Mutating a nanobody against the protease Prp

Our starting design is a 120-residue nanobody, set against a face of helix and strand on the ribosomal processing cysteine protease Prp from Vallitalea. Nothing here has been measured: structures and outcomes alike are computed predictions.

The target: MIAVNVFTSNEIINGFELSGHAGYSEYGKDIVCAALSVLTINAINSIENFTDDLYDCSTDEQIGYMSFKILDKVSDESHLLLKSMILGIESMIEEYGSDYITLDIKEV

The starting nanobody: EVQLVESGGGVVQPGRSLRLSCAASGSALMVHRMHWVRQAPGKGLEWIGNIGNSGNTDYNPSLKSLVTISRDDSTNTLYLQMNSLRAEDTAIYYCARPAIKGYLGELAYWGKGTLVTVSS

Here is the predicted structure of the unmutated complex.
Amino acid sequence: MIAVNVFTSNEIINGFELSGHAGYSEYGKDIVCAALSVLTINAINSIENFTDDLYDCSTDEQIGYMSFKILDKVSDESHLLLKSMILGIESMIEEYGSDYITLDIKEV
Amino acid sequence: EVQLVESGGGVVQPGRSLRLSCAASGSALMVHRMHWVRQAPGKGLEWIGNIGNSGNTDYNPSLKSLVTISRDDSTNTLYLQMNSLRAEDTAIYYCARPAIKGYLGELAYWGKGTLVTVSS
Repeated sequence: MIAVNVFTSNEIINGFELSGHAGYSEYGKDIVCAALSVLTINAINSIENFTDDLYDCSTDEQIGYMSFKILDKVSDESHLLLKSMILGIESMIEEYGSDYITLDIKEV
Repeated sequence: EVQLVESGGGVVQPGRSLRLSCAASGSALMVHRMHWVRQAPGKGLEWIGNIGNSGNTDYNPSLKSLVTISRDDSTNTLYLQMNSLRAEDTAIYYCARPAIKGYLGELAYWGKGTLVTVSS
């Protein structure tokens, strides 16, 4: 199971983190992990290439951890990209159930 | 799992105002169009209105002057403000979220509701 935490401040998403592993399965858990990775990596790459926002991104592949945080003001473009990523993640949860991915919203 | 929990119901005198809350977990309300629906005793479901991620609202025309829907994205909470309450506003009030891949207007996730009784 992968836990997704979305961080908000002043009603704006400013970051997220992923932790855990989807676990190995014949039913295509590789597909769930791949889709989640594409959604998150695309959001981060889009913020990098389309905006000037400063961010911090940390990963630890051994424990299945990633964190991403915009350090200063979150641009409207970055906010839209993060909302798009979250909608995609929730679509995966709706399709595959909460046994593989959970999502929580936390105010920071 | 998506959970929606309504609160703020109770007994209120006619002419008064009441604000209901809907706290969400497992889903970020800011990426969905959220709805309020009510059911008066012995009646079918009545749609109250909705709010989109940009804050744009749409209301049942018969109720639009009496209600306001708002959202606090920092607390992931939906609100329904009701004014000038009447006896006919006695109902169980639900918040609801559509399925992402459902047919337009299909509400897949519902709270358990909160009862509002408008009574002298």

We number sequentially along each chain, without an antibody numbering scheme. In the binder's first loop, CDR1, S27, H32 and the backbone of A28 hydrogen bond to target E90. Binder M30 lies against target I13 and K83, and binder V31 against target K83, I86 and L87. From CDR3, R97, I100, K101 and Y109 all meet target E94. The framework joins in too, with binder N76 on target I105, and binder D72, D73 and S74 beside target E11.

Round 1. Binder S27 hydrogen bonds to target E90. Does S27F weaken or strengthen the predicted association? Result: It weakens it greatly. The variant has no reliable placement on the target, so we cannot read its contacts. Phenylalanine lacks serine's hydroxyl and is much larger, and either difference could matter.

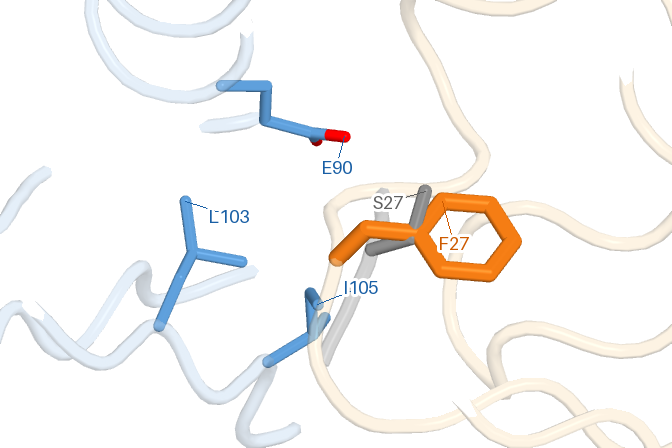
S27F laid onto the earlier pose near target E90, L103 and I105, with the old side chain gray, the new one orange and target residues blue. The close-ups each come from a single predicted structure, whose polar contacts are dashed; the text follows the consensus of the predictions, so the two can differ.

Round 2. Binder R97 forms salt bridges with target E90 and E94. Which label fits R97E: beneficial, detrimental or neutral? Result: Strongly detrimental in the prediction. No dependable complex emerges. The likely cause is charge reversal, which puts an acid beside two target acids.

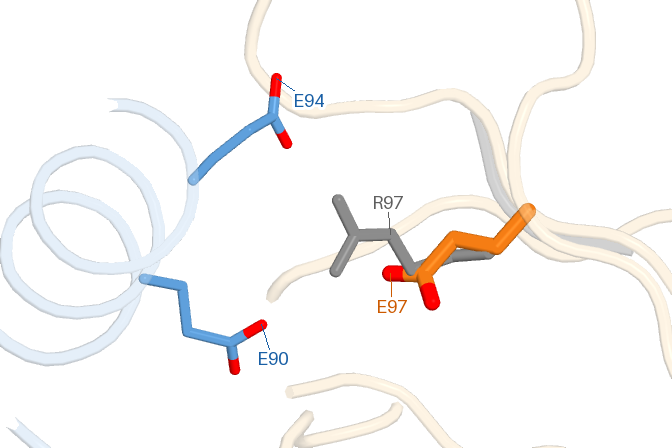
R97E laid onto the earlier pose, with target E90 and E94.

Round 3. Binder G26, in CDR1, only grazes target E90 and L103. Could G26F boost affinity? Result: No, predicted binding falls sharply. How the variant sits is uncertain. A lightly touching glycine need not have free space beside it, and the ring may simply not fit.

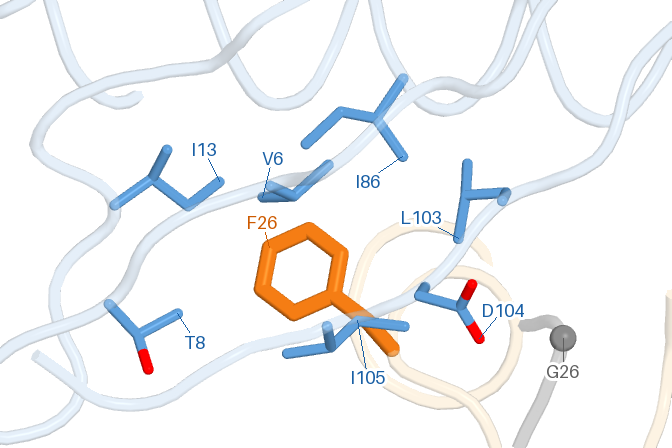
G26F overlaid on the earlier pose, with target residues including V6, L103 and I105.

Round 4. Binder I100 rests on target L87, E90, S91 and E94, and its backbone hydrogen bonds to E94. Does I100G loosen or tighten the modelled association? Result: It loosens it. The variant cannot be placed with confidence. Glycine keeps the backbone groups, so the cost probably comes from lost side-chain packing or a floppier CDR3.

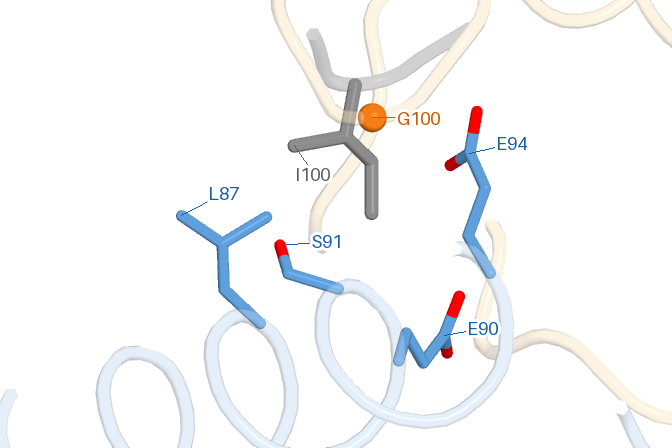
I100G beside target L87, E90, S91 and E94.

Round 5. Return to binder G26 and its faint contact with target E90 and L103. Is G26V beneficial, detrimental or neutral? Result: Detrimental, by a wide computed margin. There is no trustworthy arrangement to inspect. Valine is much smaller than phenylalanine, which suggests that even moderate bulk is unwelcome here.

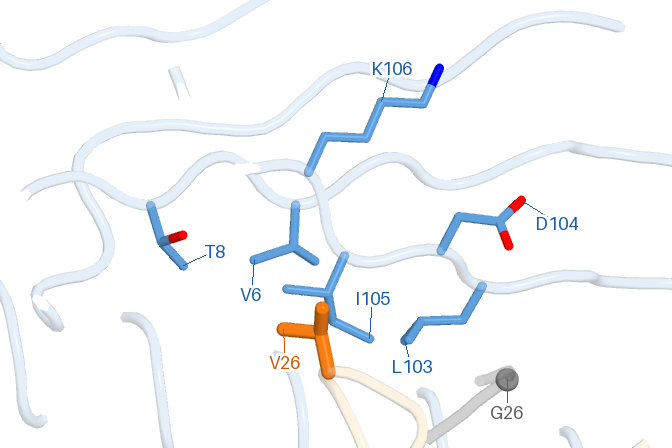
G26V overlaid on the earlier pose, with target residues including V6, T8 and L103.

Round 6. Leucine branches farther from the backbone than valine. With binder G26 just brushing target E90 and L103, could G26L improve binding? Result: No, binding is predicted to drop steeply. The placement is again unresolved. Perhaps space is tight, or the loop needs a backbone shape that glycine adopts most easily.

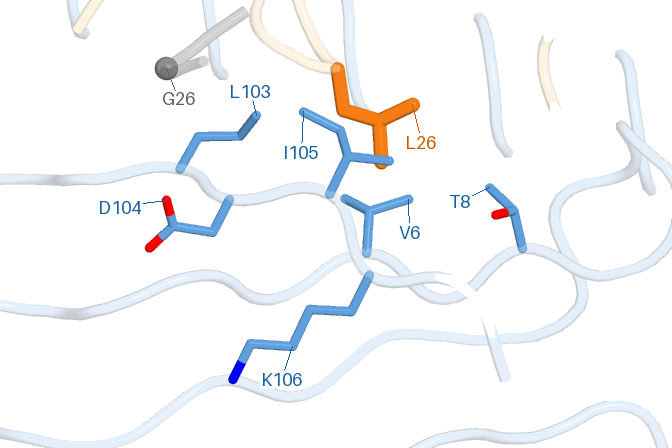
G26L overlaid on the earlier pose, with target residues including L103, D104 and I105.

Round 7. Binder A28 touches target I105 and bonds through its backbone to target E90. Does A28I weaken or strengthen the predicted association? Result: It strengthens it, and the variant replaces the start as the running best. I28 keeps the backbone bond and now nestles against target V6, I86, L103 and I105. The larger side chain probably buries a hydrophobic patch that alanine leaves mostly uncovered.

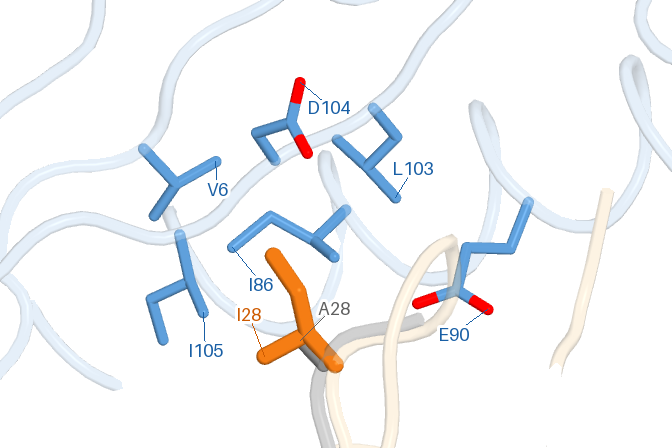
A28I among target V6, I86, E90, L103, D104 and I105.

Round 8. Binder N53, in CDR2, makes only glancing contact with target K83. Would you call N53D beneficial, detrimental or neutral? Result: Beneficial in the prediction, so it joins A28I in the running best. D53 forms a salt bridge with target K83. Aspartate is nearly the same shape as asparagine, which points to the charge as the source of the gain.

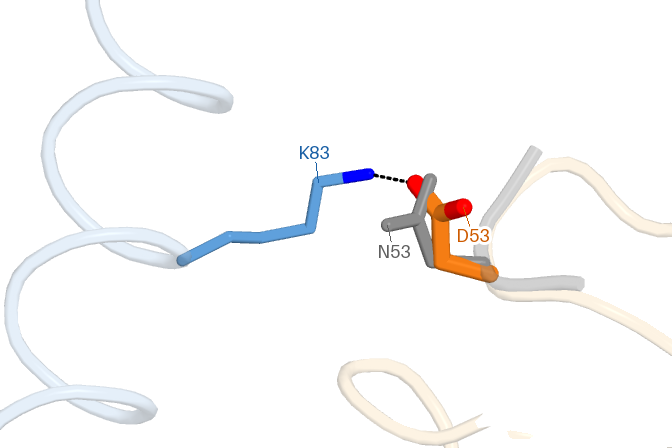
N53D beside target K83.

Round 9. In the running best, binder S27 still hydrogen bonds to target E90. Could S27F boost affinity on the A28I/N53D background? Result: No, predicted binding is greatly reduced. As in round 1, no convincing complex appears. The need for serine seems to persist even with a better-packed neighbour.

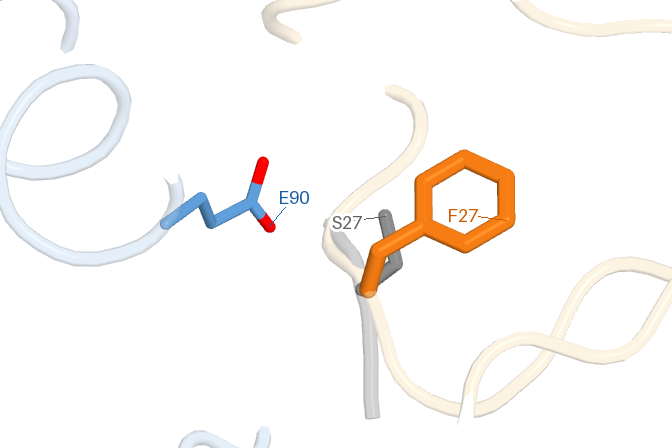
S27F beside target E90.

Round 10. Binder I100 lies across target L87, E90, S91 and E94. Does I100M weaken or strengthen the computed association? Result: It weakens it greatly. M100 keeps the backbone bond to target E94 and most of the packing, but no longer rests on E90. Binder Y109 also loses its hydrogen bond to target E94. Methionine is hydrophobic too, but its longer, unbranched shape may unsettle this part of CDR3.

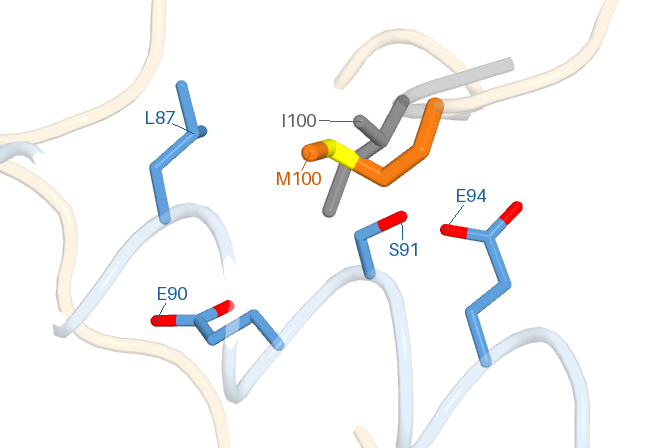
I100M with target L87, E90, S91 and E94.

Round 11. Binder I28 sits against target V6, I86, L103 and I105. Which label suits I28R: beneficial, detrimental or neutral? Result: Severely detrimental, as modelled. The binder's position becomes uncertain. A charged group is costly to bury among hydrophobic side chains, and that is the likely trouble.

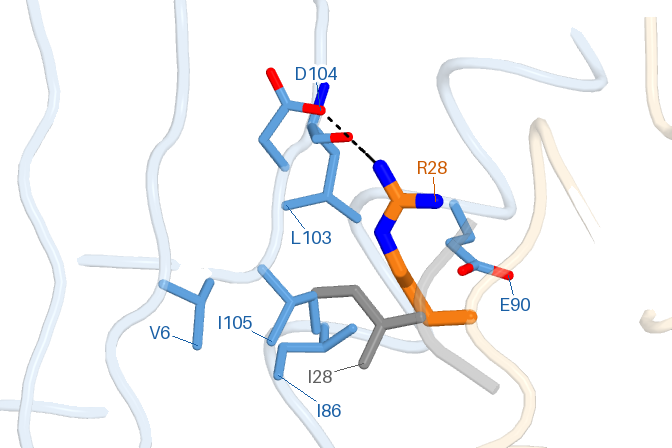
I28R with target residues including V6, I86, L103 and I105.

Round 12. Binder I28 covers that same hydrophobic patch and bonds by its backbone to target E90. Could I28F raise affinity? Result: No, predicted binding falls a long way. F28 keeps those contacts and adds target D104, while binder D73 loses a backbone hydrogen bond to target E11. The ring may be too bulky, nudging the framework out of place. Touching more of the target does not guarantee a better fit.

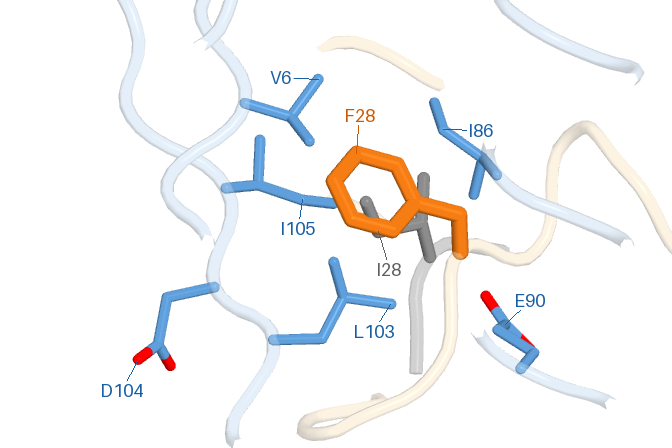
I28F among target V6, I86, E90, L103, D104 and I105.

Round 13. Consider binder I100 again, on target L87, E90, S91 and E94. Does I100H loosen or tighten the predicted association? Result: It loosens it markedly. H100 touches the same residues and hydrogen bonds to target E94, so the contacts do not explain the loss. Possibly a flat, polar ring suits this surface less well than isoleucine.

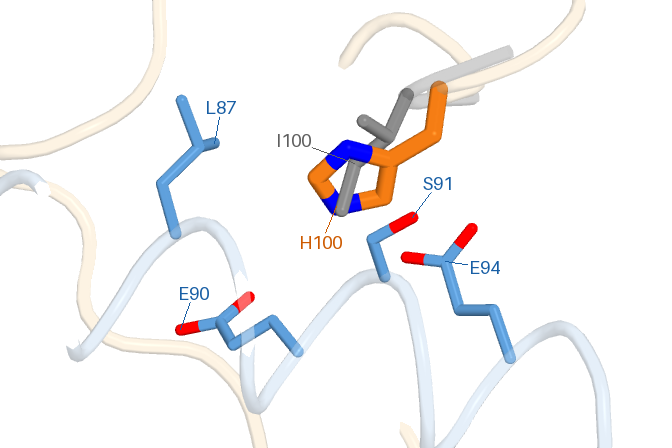
I100H beside target L87, E90, S91 and E94.

Round 14. Binder Y109 leans on target E94 and hydrogen bonds to it. Is Y109K beneficial, detrimental or neutral? Result: Highly detrimental in the prediction. No binding arrangement can be trusted. Lysine offers a charge opposite to glutamate's, but its flexible chain probably cannot stand in for a rigid ring that holds a hydroxyl in position.

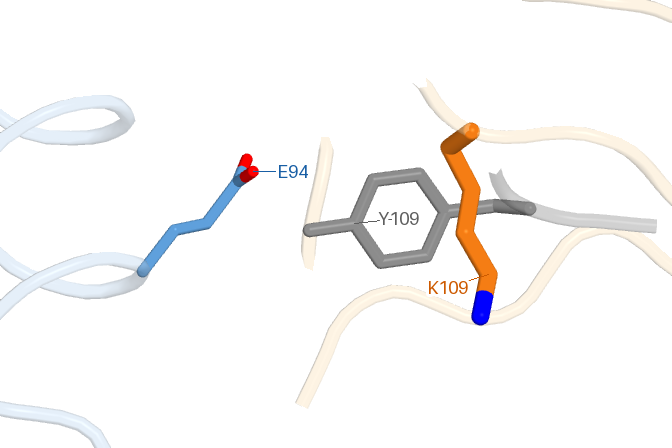
Y109K beside target E94.

Round 15. Binder R97 pairs with both target E90 and E94. Could R97K, which keeps the positive charge, boost affinity? Result: No, binding is expected to be far weaker. K97 only skims target E90, and both salt bridges are gone. Arginine's broad guanidinium group can apparently span the two acids in a way that lysine's single amine cannot.

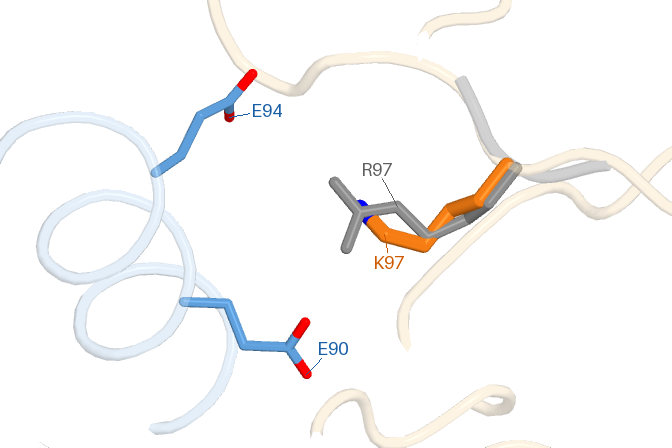
R97K with target E90 and E94.

Round 16. Binder S27 hydrogen bonds to target E90, and asparagine is also polar. Does S27N weaken or strengthen the modelled association? Result: It weakens it greatly. The variant's placement is too uncertain to give contacts. Taken with S27F, this suggests that the position needs serine's small size or the exact reach of its hydroxyl.

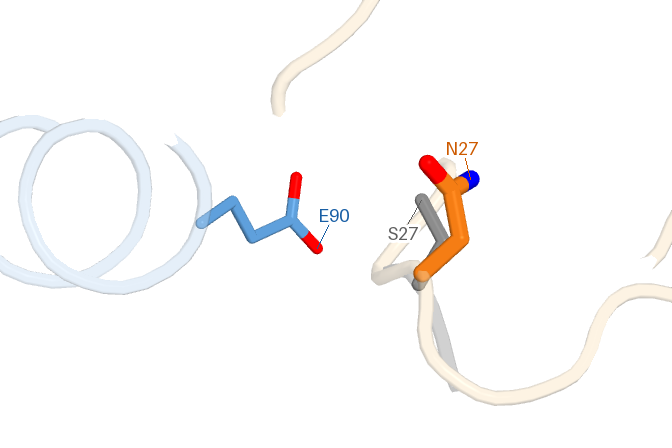
S27N beside target E90.

Round 17. Binder K101 makes a salt bridge with target E95 and a backbone hydrogen bond to target E94. How would you label K101N: beneficial, detrimental or neutral? Result: Beneficial as computed, and it is carried into the running best. N101 keeps the backbone bond, lies against target E94, and hydrogen bonds to both the side chain and backbone of target S91. These close-range bonds seem to outweigh losing the salt bridge and the packing of binder I100 against target E94.

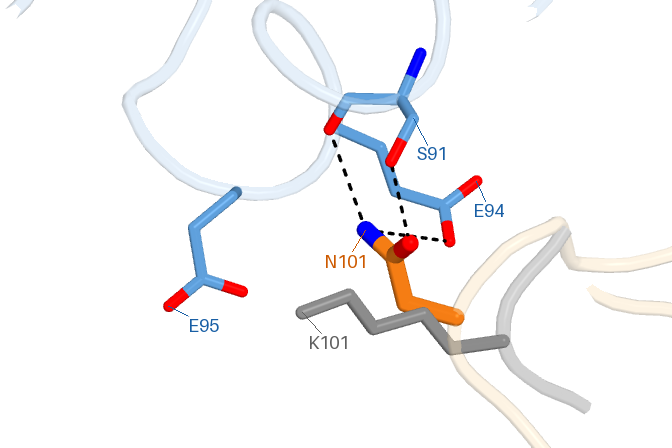
K101N with target S91, E94 and E95.

Round 18. Binder R97 still bridges target E90 and E94. Could R97P improve binding? Result: No, predicted binding drops heavily. No credible complex is found. Proline cannot form either salt bridge, which probably suffices to explain the loss, and it may also distort the base of CDR3.

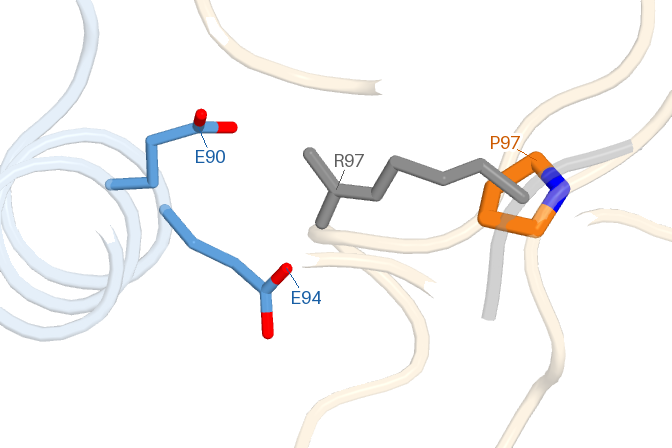
R97P laid onto the earlier pose, with target E90 and E94.

Round 19. Neither binder S54, in CDR2, nor binder L104, in CDR3, touches the target consistently. Does S54D/L104G weaken or strengthen the predicted association? Result: It strengthens it, and both mutations enter the running best. Neither new residue makes a lasting contact, and binder M30 loses its packing against target K83, so the contacts do not account for the gain. An effect on loop shape or overall charge is possible, but we cannot credit either mutation alone.

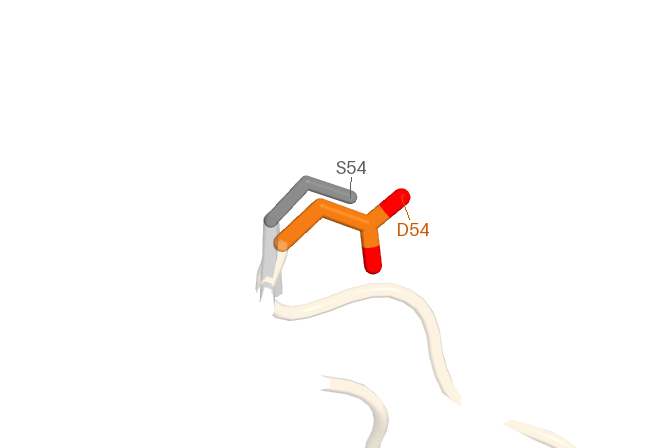
S54D, with no target residue close enough to be drawn.

The best design overall is A28I/N53D/S54D/K101N/L104G, which is predicted to bind far better than the start.

Its sequence: EVQLVESGGGVVQPGRSLRLSCAASGSILMVHRMHWVRQAPGKGLEWIGNIGDDGNTDYNPSLKSLVTISRDDSTNTLYLQMNSLRAEDTAIYYCARPAINGYGGELAYWGKGTLVTVSS

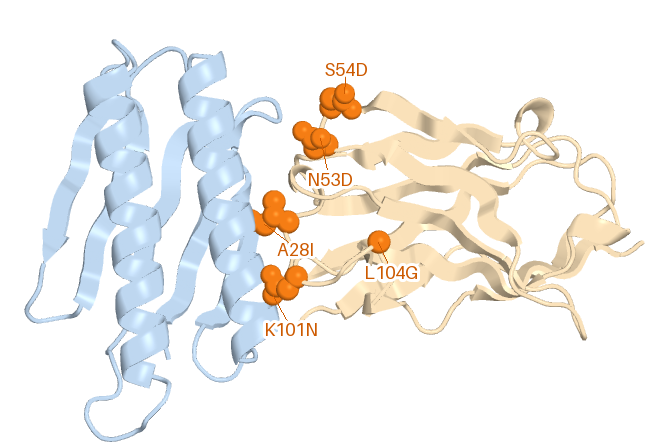
The whole final complex, with the target pale blue, the binder pale orange and the side chains that differ from the start as orange spheres.

So what does this target want from a binder? The predictions favor precise partners for target E90 and E94: arginine at binder position 97 to bridge both, serine at 27 to bond to E90, and tyrosine at 109 to meet E94. Asparagine at binder position 101 adds bonds to target S91, and aspartate at binder position 53 pairs with target K83.

For packing, the predictions favor isoleucine at binder position 28, on target V6, I86, L103 and I105, and again at binder position 100, on target L87, E90 and S91. They also favor keeping binder G26 and taking S54D/L104G as a pair. Binder M30, V31 and H32 sit in the interface too, but no round tests them.

They argue against added bulk at binder positions 26 and 27, arginine or phenylalanine at 28, and glycine, methionine or histidine at 100. They also warn against assuming that any positive charge suits this acidic helix: lysine fares worse than arginine at binder position 97, tyrosine at 109 and asparagine at 101. In these predictions, a side chain needs the shape to fit as well as the chemistry to match.